# Side-chain replacements in a minibinder against a Rubinisphaera response regulator receiver protein

A binder at this site on the Rubinisphaera response regulator receiver protein must cover nonpolar side chains while accommodating the charged and polar groups beside them. The surface is largely helical, with an adjoining loop, and mixes aliphatic and aromatic residues with arginine and histidine. All structures and binding effects described here are computed, not measured.

Target sequence: MARILIVDDEPIYRRCLEHALSRHGYEVDLADAPASAVESVLRSNPDLMICDWCLGAGVTGLDVRNALADVSLKSIAITGMTDLSLLEQASDAFDSLLFKPFTIEQLLKLVDSMLAEGSNKIADNVIVESTGTTE

Starting binder sequence: GLKGSLKSKFKDKNGNIVEADVDIEETDEPDIFDVDIDLEITDKDGNITYESYLKRIDFDELVFLVFGQAEYIEQVRASGSYRVSPYSR

In the 89-residue starting binder, the first helix lays Phe59, Asp60, Leu62, Val63, Val66 and Phe67 across a target surface that includes Tyr13, Cys16, His19, Phe102 and Ile104. Binder Leu2 and Ile24 meet target Ile12, and binder Leu6 meets target Tyr13. Each design is made from, and compared with, the best sequence so far, called the parent.

## 1. F59L and G68I

Together, F59L and G68I are predicted to stabilize the complex. In the binder's first helix, Leu59 keeps the phenylalanine's contacts with target Arg15 and His19 but gives up Cys16. Loop residue 68, which as glycine grazes target Pro101, now rests against Thr103. Binder Asp60 also gains a hydrogen bond to target His19, and binder Leu62 reaches target Ile12. The smaller leucine may let the helix settle better, although neither replacement is tested alone. Both are carried forward.

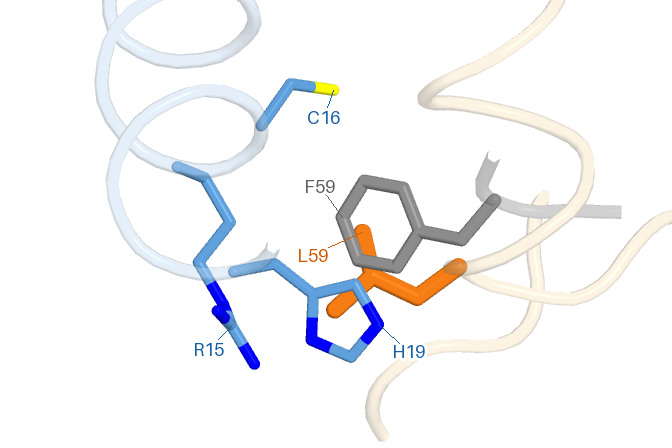
F59L beside target Arg15, Cys16 and His19, with the old side chain in gray, the new one in orange and target residues in blue. Here and below, any dashes link polar atoms that lie close in one sampled model; the text counts only contacts that most of the models share.

## 2. L2S and V63E

The predicted effect of L2S with V63E is negative. Binder Ser2 trades loop packing against target Pro11, Ile12 and Arg15 for a hydrogen bond to Arg15. Glu63 retains the valine's neighbors on the target, adding a salt bridge to Arg23 and a hydrogen bond to the Ala20 backbone. These polar gains may not repay the lost packing and the cost of placing a carboxylate beside target Cys16 and Ile104. The parent is kept.

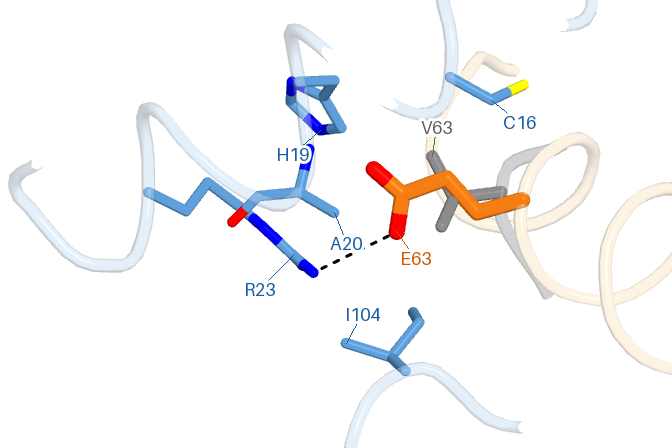
V63E with target Cys16, His19, Ala20, Arg23 and Ile104.

## 3. L59F and D60N

Combining L59F with D60N is predicted to destabilize the complex strongly. The restored Phe59 touches target Cys16 again, but the neutral Asn60 loses the aspartate's hydrogen bond to target His19 and its salt bridge to Arg23. Binder Leu62 also leaves target Ile12. Losing the polar pairing is a plausible cause, though the returning ring may contribute.

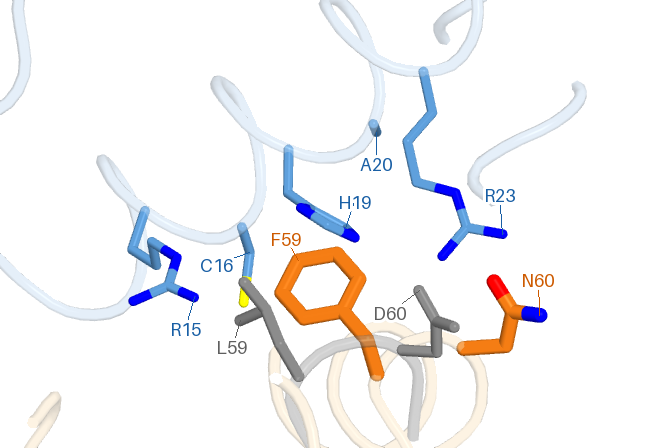
L59F and D60N near target Arg15, Cys16, His19, Ala20 and Arg23.

## 4. D60G

D60G alone has a negative predicted effect. Glycine barely reaches target His19 and offers Arg23 no partner. This single replacement suggests that the aspartate matters in itself, although glycine may also loosen the binder's helix.

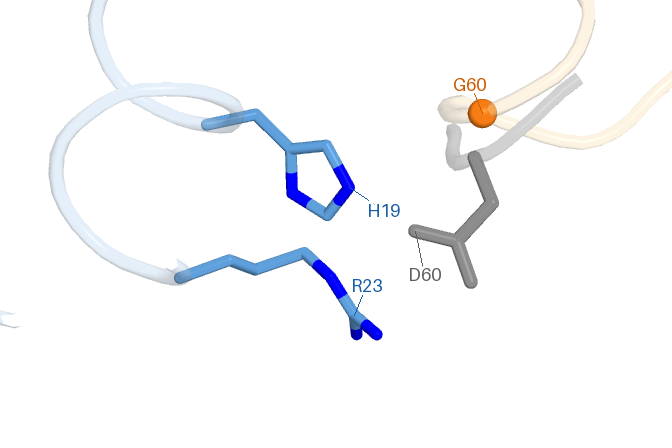
D60G opposite target His19 and Arg23.

## 5. L2Q and D60Q

For L2Q with D60Q, the predicted effect is strongly negative. Binder Gln2 stays against target Pro11 and hydrogen-bonds to Arg15, but no longer covers Ile12. Uncharged Gln60 only brushes target His19. Packing is also lost between binder Leu59 and target Arg15, and between binder Phe67 and target Tyr13. A new salt bridge from binder Glu26 to Arg15, also present in design 2, apparently cannot compensate.

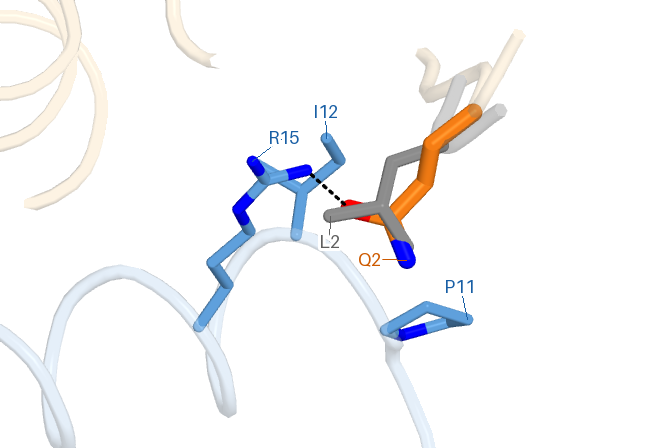
L2Q alongside target Pro11, Ile12 and Arg15.

## 6. I68N

I68N is predicted to stabilize the complex. Whereas the isoleucine packs against target Thr103, the asparagine hardly touches it, and binder Phe33, on the third strand, gains contact with target Ile12. A polar side chain may suit this loop position at the interface edge better than a hydrophobic one. This design, carrying Leu59 and Asn68, becomes the parent.

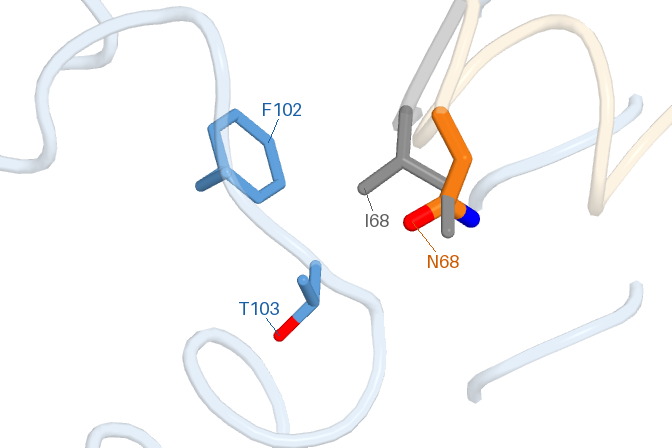
I68N next to target Phe102 and Thr103.

## 7. V63W

A large destabilization is predicted for V63W. The binder's valine sits against target Cys16, His19 and Ile104. Tryptophan leaves His19 and extends to Leu17, Ala20, Phe102 and Leu107. Broader contact need not mean a better fit, and the indole may be too bulky for the middle of this helix face. Val63 is retained.

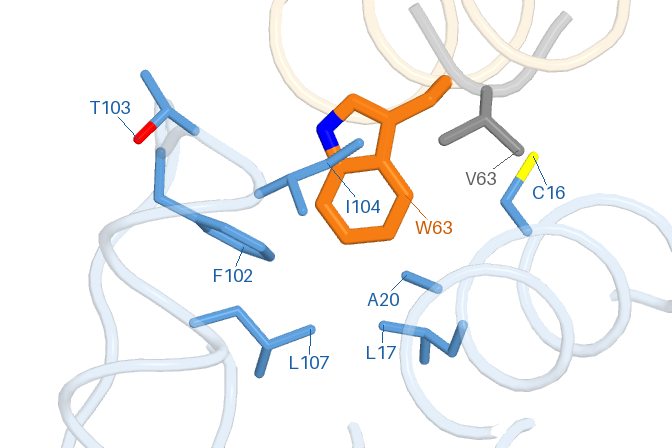
V63W among target Cys16, Leu17, Ala20, Phe102, Thr103, Ile104 and Leu107.

## 8. F33M and D60F

The pair F33M and D60F has a strongly negative predicted effect. Binder Met33 does not maintain the ring's contact with target Ile12, which binder Leu62 also loses. Phe60 lies against target Arg23 but supplies neither the salt bridge nor the hydrogen bond to His19. Both a nonpolar and a polar patch are disturbed, so the loss cannot be assigned to either.

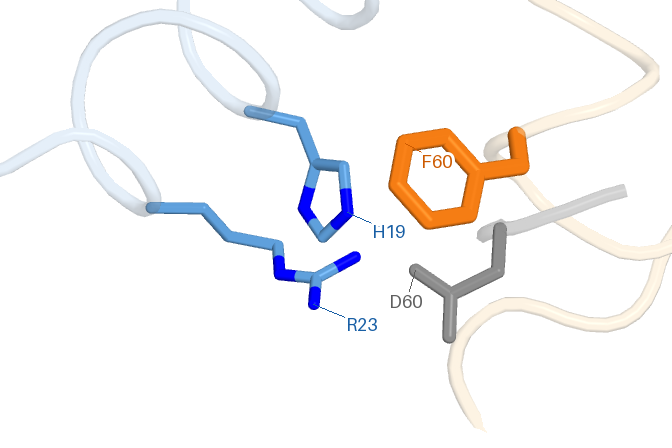
D60F facing target His19 and Arg23.

## 9. K3S and V76F

K3S with V76F is predicted to destabilize the complex. Lys3, on the binder's first strand, only skims target Pro11 and Ile12, and serine skims Ile12 alone. Position 76, in the second helix, has no lasting target contact as either residue. The effect may be indirect, since binder Phe33 and Leu62 both lose their packing on Ile12.

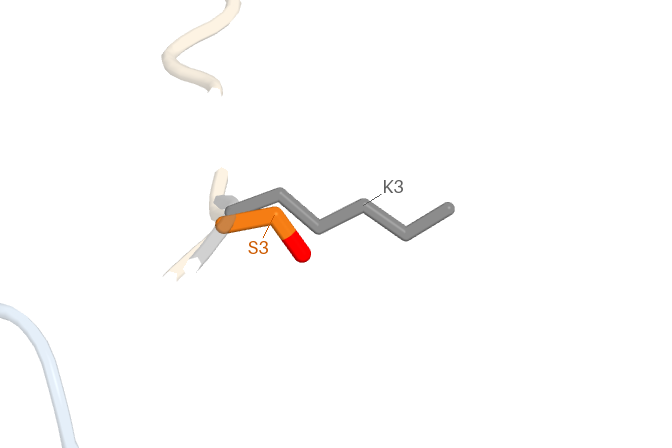
K3S with the old binder laid onto the new pose, and no target residue close enough to be drawn.

## 10. K3V

On its own, K3V gives a strongly negative predicted effect. Like the lysine, valine makes only marginal contact with target Ile12. Binder Phe33 again leaves Ile12, and binder Leu59 leaves target Arg15. Lys3 may help position the surrounding structure, but its own contacts do not explain so large a change.

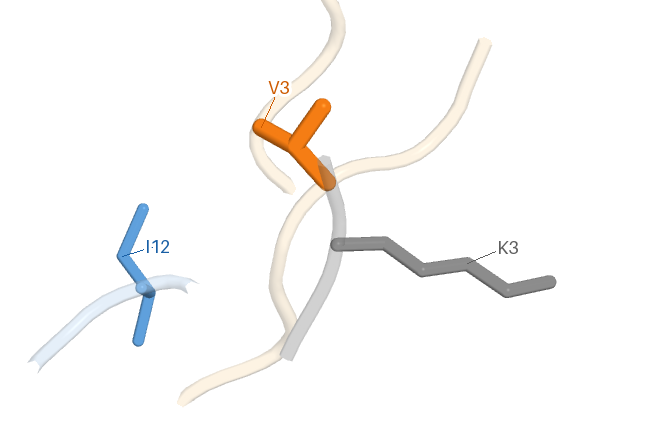
K3V near target Ile12.

## 11. F33I and L59T

F33I and L59T together are predicted to destabilize the complex markedly. Binder Ile33 loses target Ile12, and the shorter Thr59 keeps target His19 but not Arg15. The binder shifts, bringing its Leu6 against target Ile12 and Tyr13 while breaking the salt bridge from its Asp31 to Arg15 and the hydrogen bond from its Asp60 to His19. These smaller, β-branched residues may lack the reach to hold the parent's orientation.

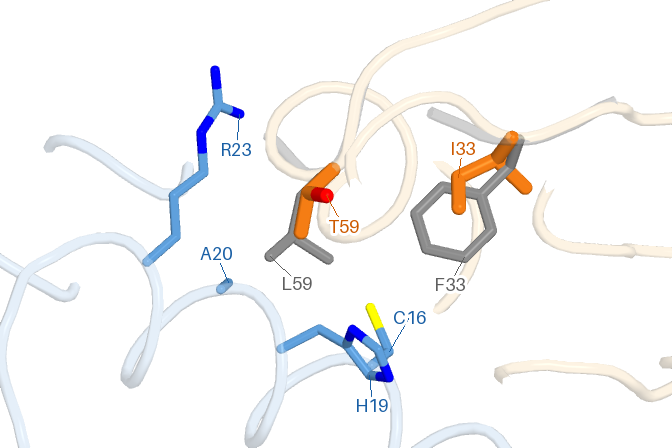
L59T and F33I with target Cys16, His19, Ala20 and Arg23, the old binder laid onto the new pose.

## 12. N68F

The predicted effect of N68F is large and negative. Phenylalanine restores packing against target Thr103, but neighboring binder Phe67 loses target Tyr13. Both isoleucine and phenylalanine thus fare worse than asparagine, suggesting that hydrophobic bulk here disturbs more useful contacts.

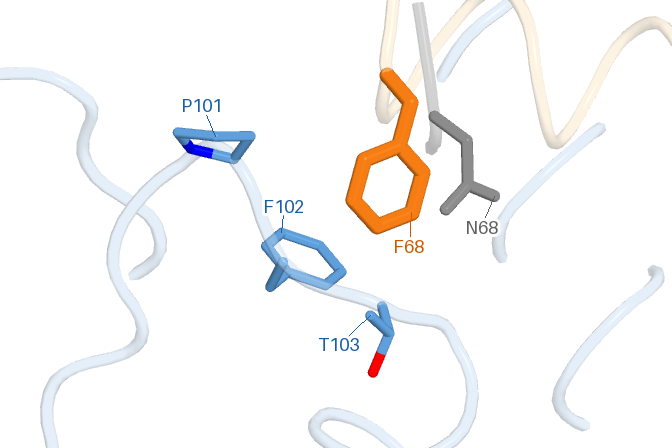
N68F beside target Pro101, Phe102 and Thr103.

## 13. G4A and D60N

Strong destabilization is predicted when G4A accompanies D60N. The added methyl group on the binder's first strand packs against target Ile12, while binder Phe33 loses that contact. Asn60 here preserves the hydrogen bond to target His19 but cannot form the salt bridge to Arg23. The charge may therefore matter beyond hydrogen bonding, though crowding by Ala4 could also contribute.

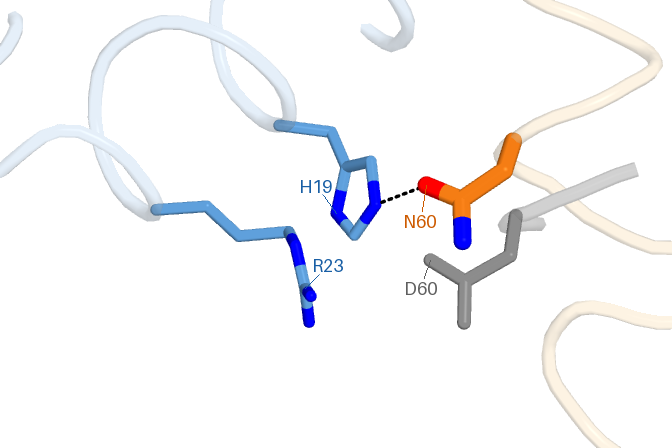
D60N with target His19 and Arg23.

## 14. D60E and F67M

D60E with F67M has a strongly negative predicted effect, and the binder moves on the target. Glu60 keeps the charge, yet lies against target Ile104 instead of pairing with His19 and Arg23. Binder Met67 retains target Tyr13, Leu17 and Phe102 and gains Lys100, but loses Cys16 and Ile104. The longer acid, the missing ring or both may account for the poorer fit.

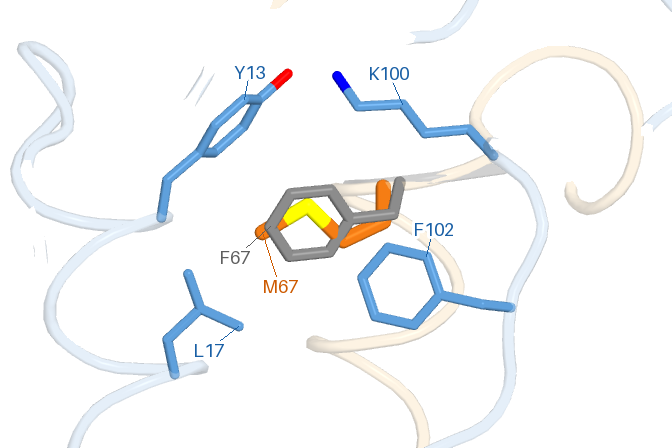
F67M with target Tyr13, Leu17, Lys100 and Phe102, the old binder laid onto the new pose.

## 15. D60L

D60L is predicted to destabilize the complex substantially. Leucine resembles aspartate in shape but makes no persistent target contact, abandoning both His19 and Arg23. Because nothing else is replaced, the result points to a need for the carboxylate's chemistry at this position.

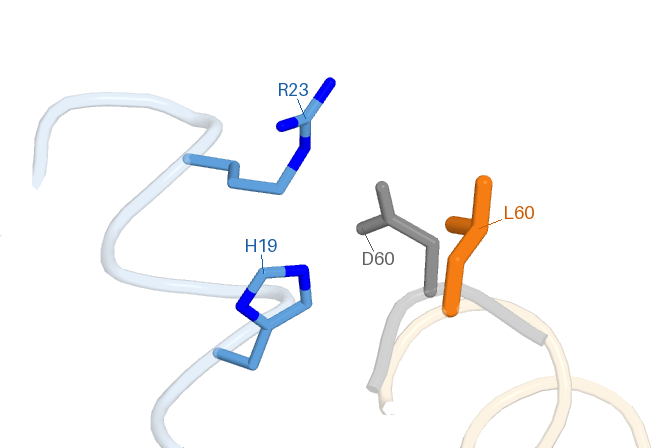
D60L across from target His19 and Arg23.

## 16. D58N and F64Y

The predicted effect of D58N with F64Y is essentially neutral. Neither position 58, on the binder's fourth strand, nor position 64, in its first helix, engages the target steadily before or after replacement. That probably explains the tolerance, and the parent is kept.

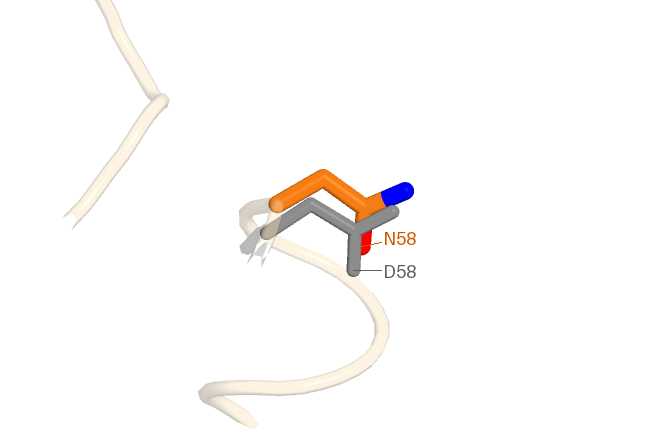
D58N, with no target residue close enough to be drawn.

## The best design and what the site favors

Design 6 is the best overall. It differs from the start by F59L and G68N, has a confidently modelled interface, and is predicted to form a far more stable complex.

Final binder sequence: GLKGSLKSKFKDKNGNIVEADVDIEETDEPDIFDVDIDLEITDKDGNITYESYLKRIDLDELVFLVFNQAEYIEQVRASGSYRVSPYSR

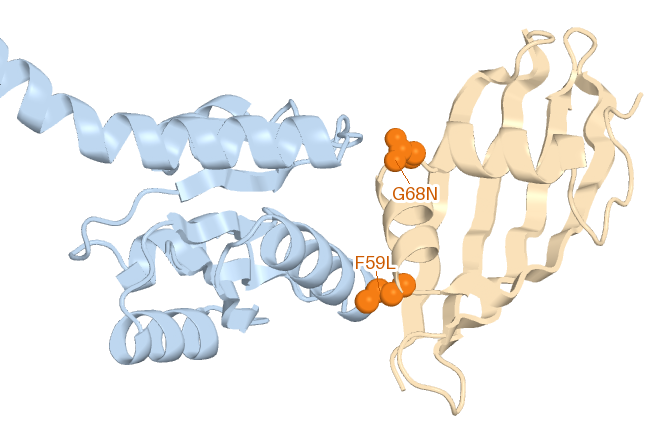
The final complex, with the target in pale blue, the binder in pale orange and side chains that differ from the start as orange spheres.

The predictions favor a nonpolar helix face, with binder Leu62, Val63, Val66 and Phe67 covering target Tyr13, Cys16, Leu17, Phe102 and Ile104. Position 63 appears to need a compact side chain, and position 67 does best with its ring, although that is not tested alone. Binder Ile24, Phe33 and Leu62 cover target Ile12, while leucines at binder positions 2 and 59 flank target Arg15, which pairs with binder Asp31.

The clearest polar preference is for aspartate at binder position 60, bridging target His19 and Arg23; every design that replaces it is predicted to be less stable. The predictions also favor a small polar residue at 68 and retaining Lys3. They argue against bulk at 63 or 68, and against adding contacts at the expense of the existing fit around target Ile12, His19 and Arg23.